Biochemist: The target is a YopX family protein from Bacteria, possibly a single domain of it, and the binder is a 65-residue minibinder. Here are the two chains.
Target sequence: MNREILFRGKRVDNGEWVEGYYVDENCMNLPFDDPDTGTRYFSFVEVDDNTIGQYTGWKFCDKKCFVGDIVKSDYGIAIVKFGIYKICDNIGEFMFETIGNFIEYENGETTTPQVNYMGYFEIIGNIHDNSELGGLTNETNS
Starting binder sequence: SNNGVQISLTPYELVVRIPPGAKEVALRMLREMLARLERDAGGMTEEERQKRMSLLRKAINALEN
How does the starting design sit?

Structural biologist: Every structure and every binding outcome we discuss is computed, not measured at the bench. In the model, the binder's second strand pairs with the target strand running from R40 to E46. The backbones of binder Y12, L14, V16 and I18 hydrogen-bond with target E46, F44, F42 and R40. The binder's second helix lies alongside, with L55, A59 and A62 against target F44 and L63 against F42. Charged pairs surround this: binder E13 with target R11, K51 with E46, and K58 with D24.

Biochemist: Start with E13 on the strand. What does E13V do?

Structural biologist: E13V leaves predicted affinity essentially unchanged, so the parent sequence stays as it is. Glutamate forms a salt bridge with target R11 and rests on V45; valine keeps only the V45 contact. The salt bridge probably contributes little overall.

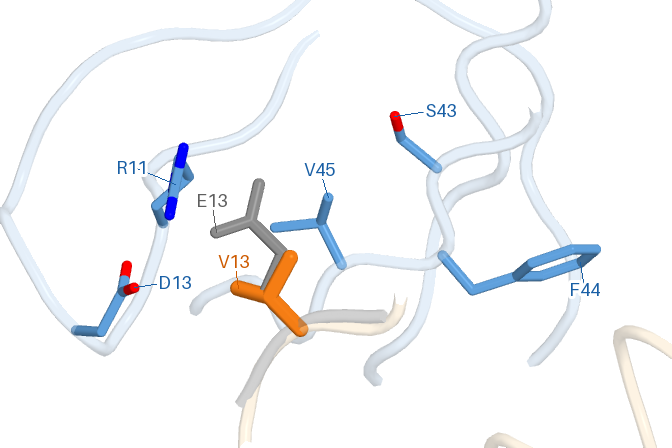
Close-up of E13V, with the old side chain in gray, the new one in orange, and target residues R11, D13, S43, F44 and V45 in blue. Dashes in these pictures mark polar contacts in a single prediction; only those that persist from model to model count as bonds in the text.

Biochemist: The next step works on the helix, with K51L+L63E. How does the pair fare?

Structural biologist: For K51L+L63E the predicted effect is neutral, and the parent sequence is kept. K51 gives up its salt bridge with target E46, and L51 finds no lasting partner. E63 still touches F42 and adds a salt bridge with R40. One charged pair may offset the other, but the two replacements can't be separated here.

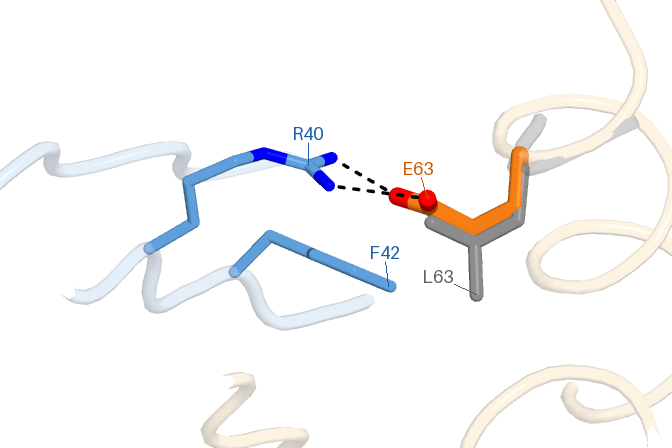
Close-up of L63E, showing target residues R40 and F42.

Biochemist: And E13A+A62G, one replacement on the strand and one on the helix?

Structural biologist: E13A+A62G also leaves the modelled interaction about as strong as before, so nothing is carried forward. A13 loses the salt bridge with target R11 but still meets V45. A62 sits against F44, whereas G62 has only a faint contact with F42. Binder R17 also loses its hydrogen bond to Y41. These losses seem to cost little, and the contacts don't show why.

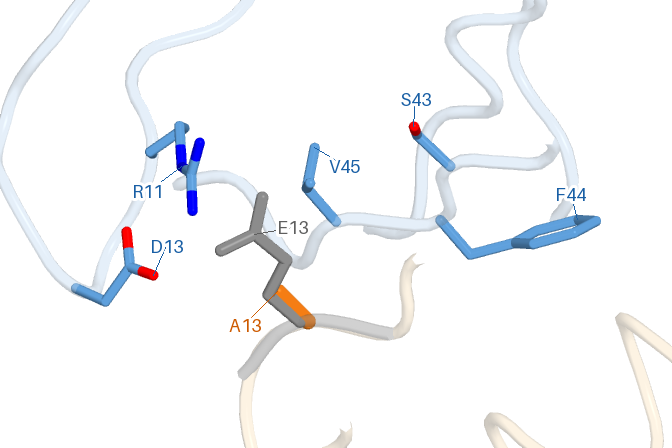
Close-up of E13A, showing target residues R11, D13, S43, F44 and V45.

Biochemist: V16 pairs through its backbone with target F42. What happens with V16Q?

Structural biologist: V16Q brings a large decrease in predicted affinity, and the parent sequence stands. The model can't place the variant reliably, so there are no new contacts to read. The listed bond belongs to the backbone, which glutamine also has, so the contacts don't explain the loss. Glutamine's greater size and polarity may be unwelcome here.

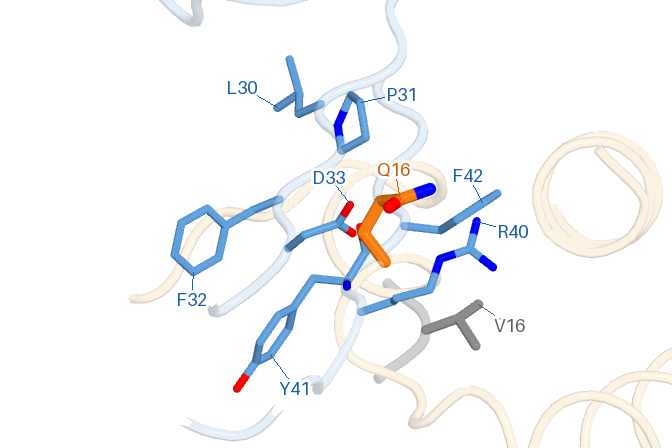
Close-up of V16Q laid onto the earlier design's pose, showing target residues L30, P31, F32, D33, R40, Y41 and F42.

Biochemist: A59 is a small side chain facing target F44. What about A59H?

Structural biologist: With A59H the modelled interaction gets weaker, and alanine remains. The contact list actually grows: H59 reaches both F42 and F44 and hydrogen-bonds to the backbone of F42. Perhaps a polar ring pays too much to sit between two phenylalanines.

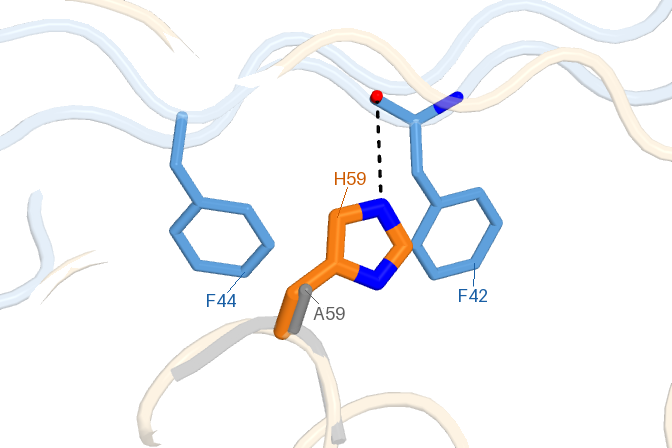
Close-up of A59H, showing target residues F42 and F44.

Biochemist: Same position, now with a charge: A59E?

Structural biologist: A59E has a negative predicted effect too, so A59 stays in the parent sequence. E59 touches F42 as well as F44, yet that extra reach brings no benefit. A likely reason is that a charged group is poorly suited to aromatic neighbors.

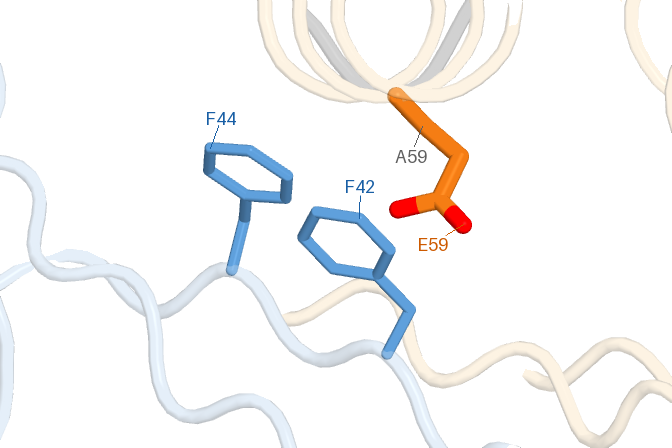
Close-up of A59E, showing target residues F42 and F44.

Biochemist: Next comes E13D+P20S. Aspartate keeps the charge on a shorter side chain, while P20 sits in a loop against target G38. What is predicted?

Structural biologist: Predicted affinity decreases for E13D+P20S, and neither replacement is kept. No trustworthy placement emerges for the variant, so the fate of the R11 and G38 contacts is unknown. Nor can we say which replacement is responsible.

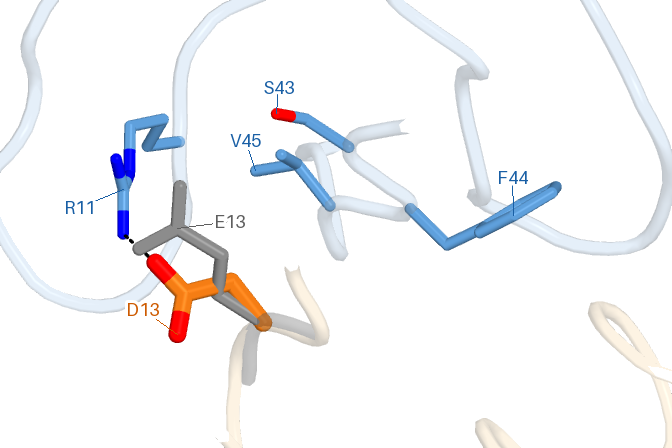
Close-up of E13D, showing target residues R11, S43, F44 and V45.

Biochemist: Back to V16, this time with an aromatic: V16Y?

Structural biologist: V16Y weakens the modelled interaction, though less severely than V16Q, and the parent sequence keeps its valine. Again the pose is unreliable. Both failed side chains are larger than valine and carry a polar group, so either property could be the problem.

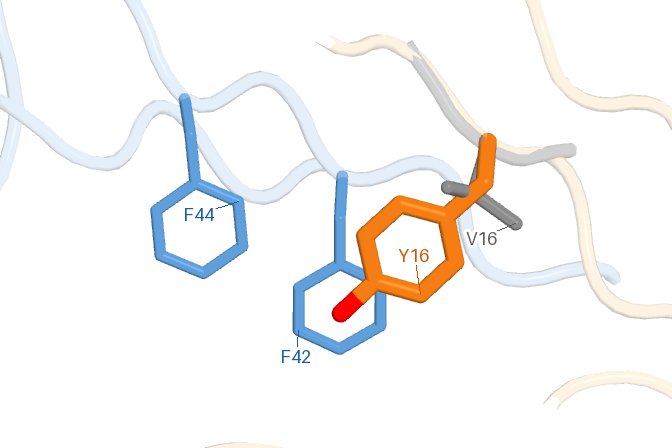
Close-up of V16Y, showing target residues F42 and F44.

Biochemist: P19, in the loop after the strand, only grazes target T39. Does P19K change anything?

Structural biologist: P19K lowers predicted affinity, so P19 remains. Lysine grazes T39 just as proline does, which means the contacts don't account for the drop. Proline is the more rigid residue, and the loop may depend on that.

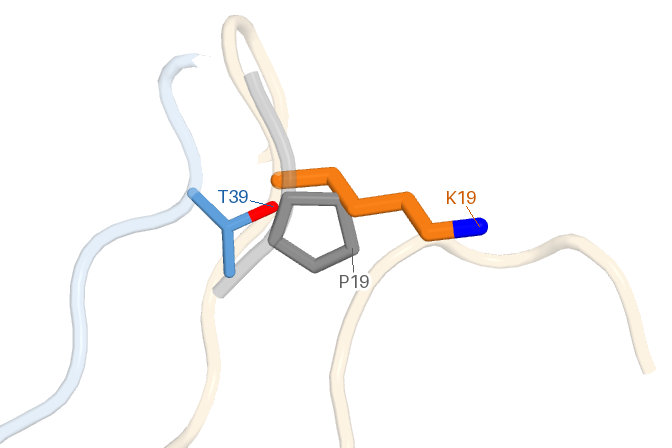
Close-up of P19K, showing target residue T39.

Biochemist: E13 again, with its charge removed but its length kept: E13Q?

Structural biologist: E13Q has a positive predicted effect, and Q13 enters the parent sequence. The salt bridge with target R11 gives way to hydrogen bonds with R11 and S43, while the V45 contact persists. Losing the charge can't be the whole story, since E13V loses it without any gain. The hydrogen bonds probably matter.

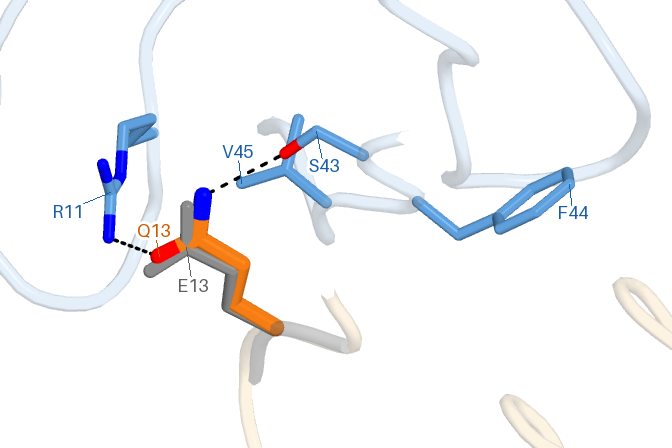
Close-up of E13Q, showing target residues R11, S43, F44 and V45.

Biochemist: With Q13 in place, consider L55, which rests on target F44 from the helix. What does L55Q do?

Structural biologist: L55Q causes a steep fall in predicted affinity, and leucine is retained. The firm contact with F44 shrinks to a slight one. Glutamine is about as long as leucine but polar, so it is probably a poor partner for the phenylalanine.

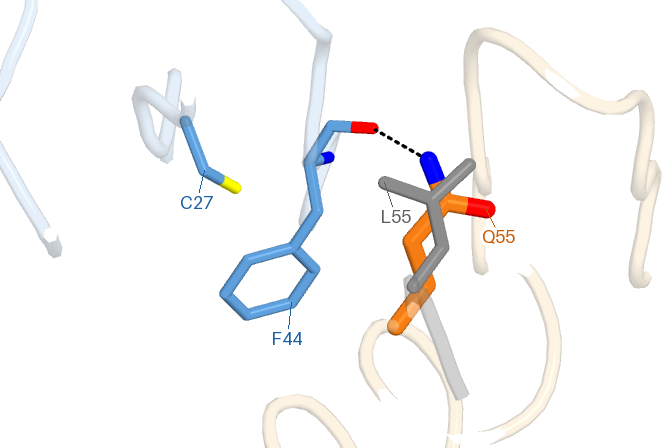
Close-up of L55Q, showing target residues C27 and F44.

Biochemist: The next step is Y12H+A59F, at the strand's start and on the helix. How does it come out?

Structural biologist: Predicted affinity increases with Y12H+A59F, and both replacements join the parent sequence. Y12 leans on target V12 and D13; H12 contacts D13 and E46 and adds a side-chain hydrogen bond to E46, with the backbone bond intact. F59 covers F42 as well as F44, while binder L63 loses its F42 contact. The gain can't yet be assigned to either replacement.

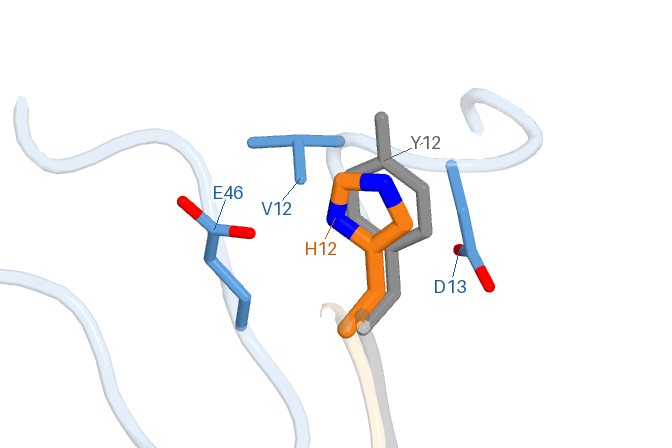
Close-up of Y12H, showing target residues V12, D13 and E46.

Biochemist: Then H12Y should help, since it restores the tyrosine while F59 stays. What is the result?

Structural biologist: H12Y makes no real difference to predicted affinity, so H12 stays. Y12 returns to target V12 and D13 and gives up the side-chain bond to E46, keeping the backbone one. Since histidine and tyrosine come out level beside F59, most of the previous gain probably comes from A59F.

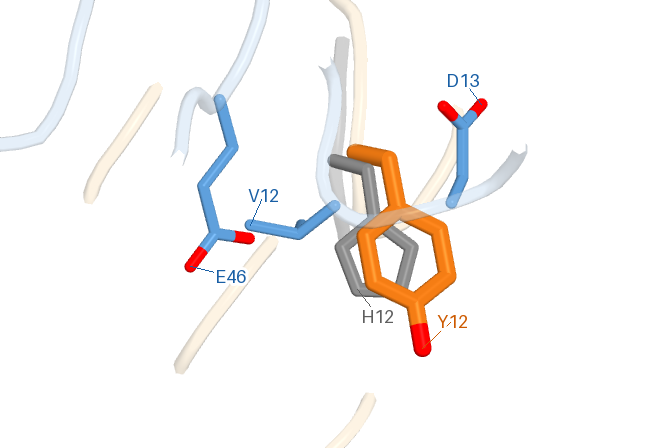
Close-up of H12Y, showing target residues V12, D13 and E46.

Biochemist: K58 touches target V23, D24, C27 and F44, with a salt bridge to D24. What about K58P?

Structural biologist: K58P sharply weakens the modelled interaction, and the lysine is kept. The variant has no dependable pose. Proline removes the positive charge that pairs with D24 and also tends to disrupt helices; either could contribute.

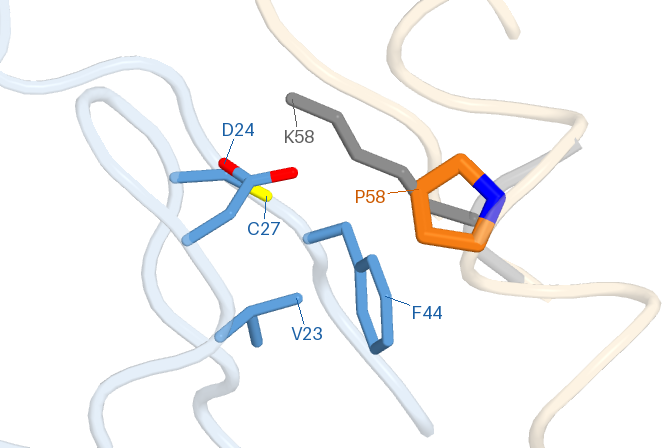
Close-up of K58P, showing target residues V23, D24, C27 and F44.

Biochemist: On the strand, I18 pairs with target R40 through its backbone and touches F42. How does I18Q do?

Structural biologist: I18Q is predicted to bind about as well as the parent sequence, which therefore doesn't change. Both the backbone bond with R40 and the F42 contact survive, which fits the flat result.

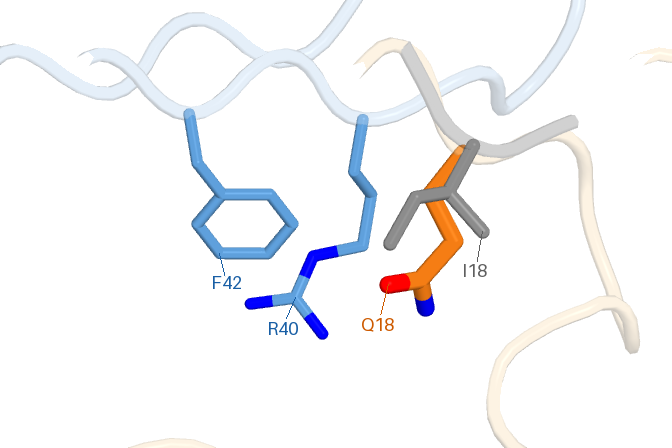
Close-up of I18Q, showing target residues R40 and F42.

Biochemist: What does H12N+F59M do to the two positions that changed together earlier?

Structural biologist: H12N+F59M holds predicted affinity level, and H12 and F59 remain. N12 keeps D13 and both hydrogen bonds to target E46 but no longer rests on E46. M59 still covers F42 and F44. Elsewhere, binder V15 gains S43, L63 regains F42, and Q13 loses V45. Methionine is large and nonpolar like phenylalanine, which may be why it serves.

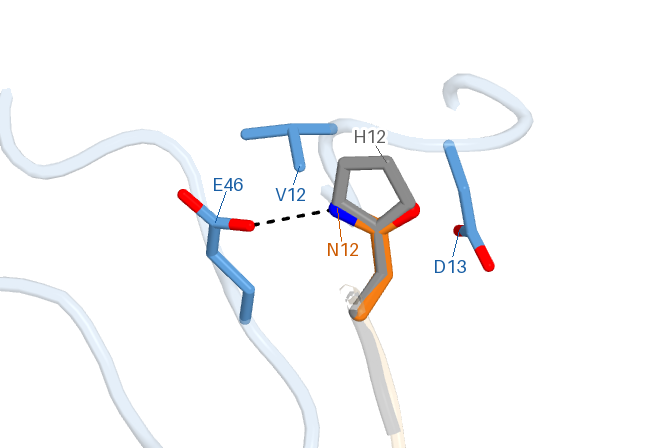
Close-up of H12N, showing target residues V12, D13 and E46.

Biochemist: L55 once more, with a nonpolar side chain of the same size: L55I?

Structural biologist: L55I leaves the modelled interaction as strong as before, with L55 staying in the parent sequence. Isoleucine keeps the contact with target F44, as expected from its similar bulk and greasiness.

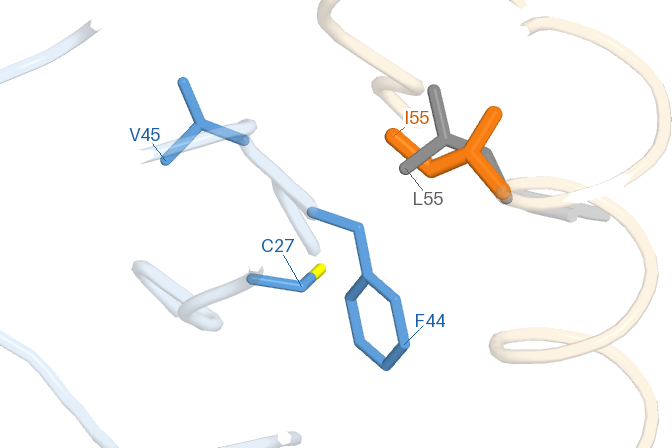
Close-up of L55I, showing target residues C27, F44 and V45.

Biochemist: And I18M, a flexible nonpolar replacement at the strand position?

Structural biologist: I18M is another neutral step by prediction, so I18 stays. The R40 backbone bond and the F42 contact both persist, as they do with glutamine.

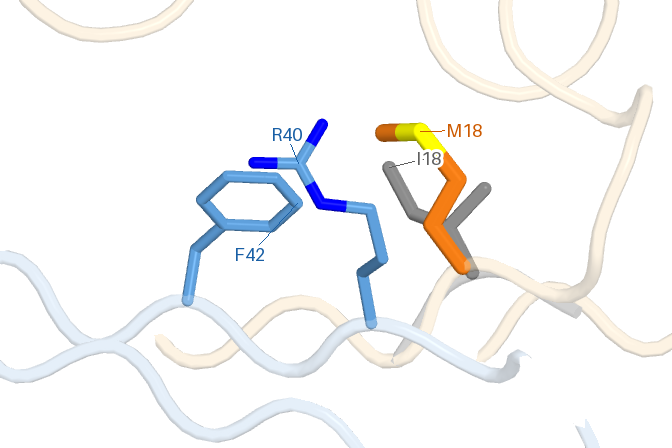
Close-up of I18M, showing target residues R40 and F42.

Biochemist: How does L55A fare, staying nonpolar but cutting the side chain short?

Structural biologist: L55A produces a large drop in predicted affinity, and leucine is kept. A55 hardly reaches target F44, and binder K58 loses its contact with C27. Alanine is nonpolar, so size appears to matter here as well as polarity.

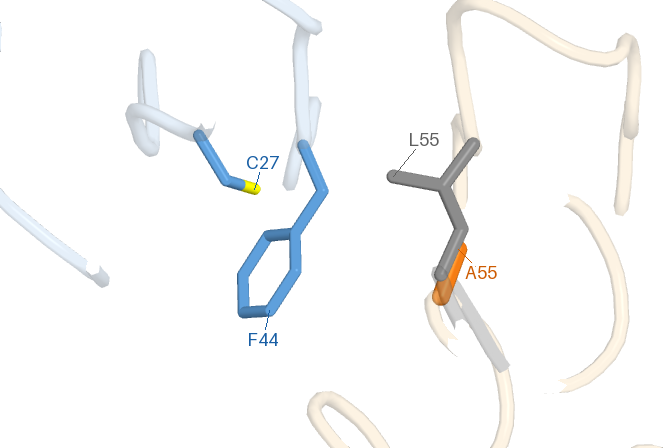
Close-up of L55A, showing target residues C27 and F44.

Biochemist: So which sequence stands at the end?

Structural biologist: The parent sequence carrying Y12H, E13Q and A59F is the overall best, with a large predicted improvement over the starting design.
Final binder sequence: SNNGVQISLTPHQLVVRIPPGAKEVALRMLREMLARLERDAGGMTEEERQKRMSLLRKFINALEN

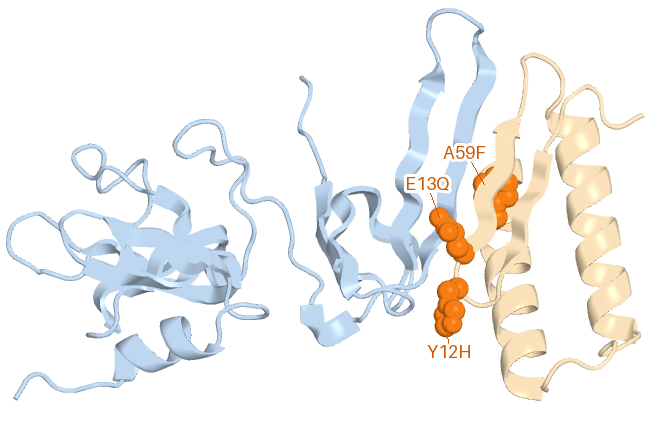
The whole final complex, with the target in pale blue, the binder in pale orange, and the side chains that differ from the start as orange spheres.

Biochemist: What, then, does this target want from a binder?

Structural biologist: The predictions favor a strand paired with target R40 to E46 and a helix offering nonpolar bulk to F42 and F44. On the helix, position 55 needs leucine or isoleucine; alanine is too small and glutamine too polar. Position 59 suits phenylalanine, and apparently methionine, while histidine and glutamate are disfavored. Lysine at 58 is worth keeping, and proline there is best avoided.

On the strand, position 13 favors glutamine, which can hydrogen-bond to R11 and S43; a salt bridge with R11 seems dispensable. Valine should stay at 16, since glutamine and tyrosine both do worse. Position 18 is tolerant, and position 12 accepts histidine or tyrosine, and probably asparagine. In the loop, P19 is better than lysine, for reasons the contacts don't reveal. The separate roles of K51, L63, A62 and P20 remain open, because their replacements were only seen in pairs.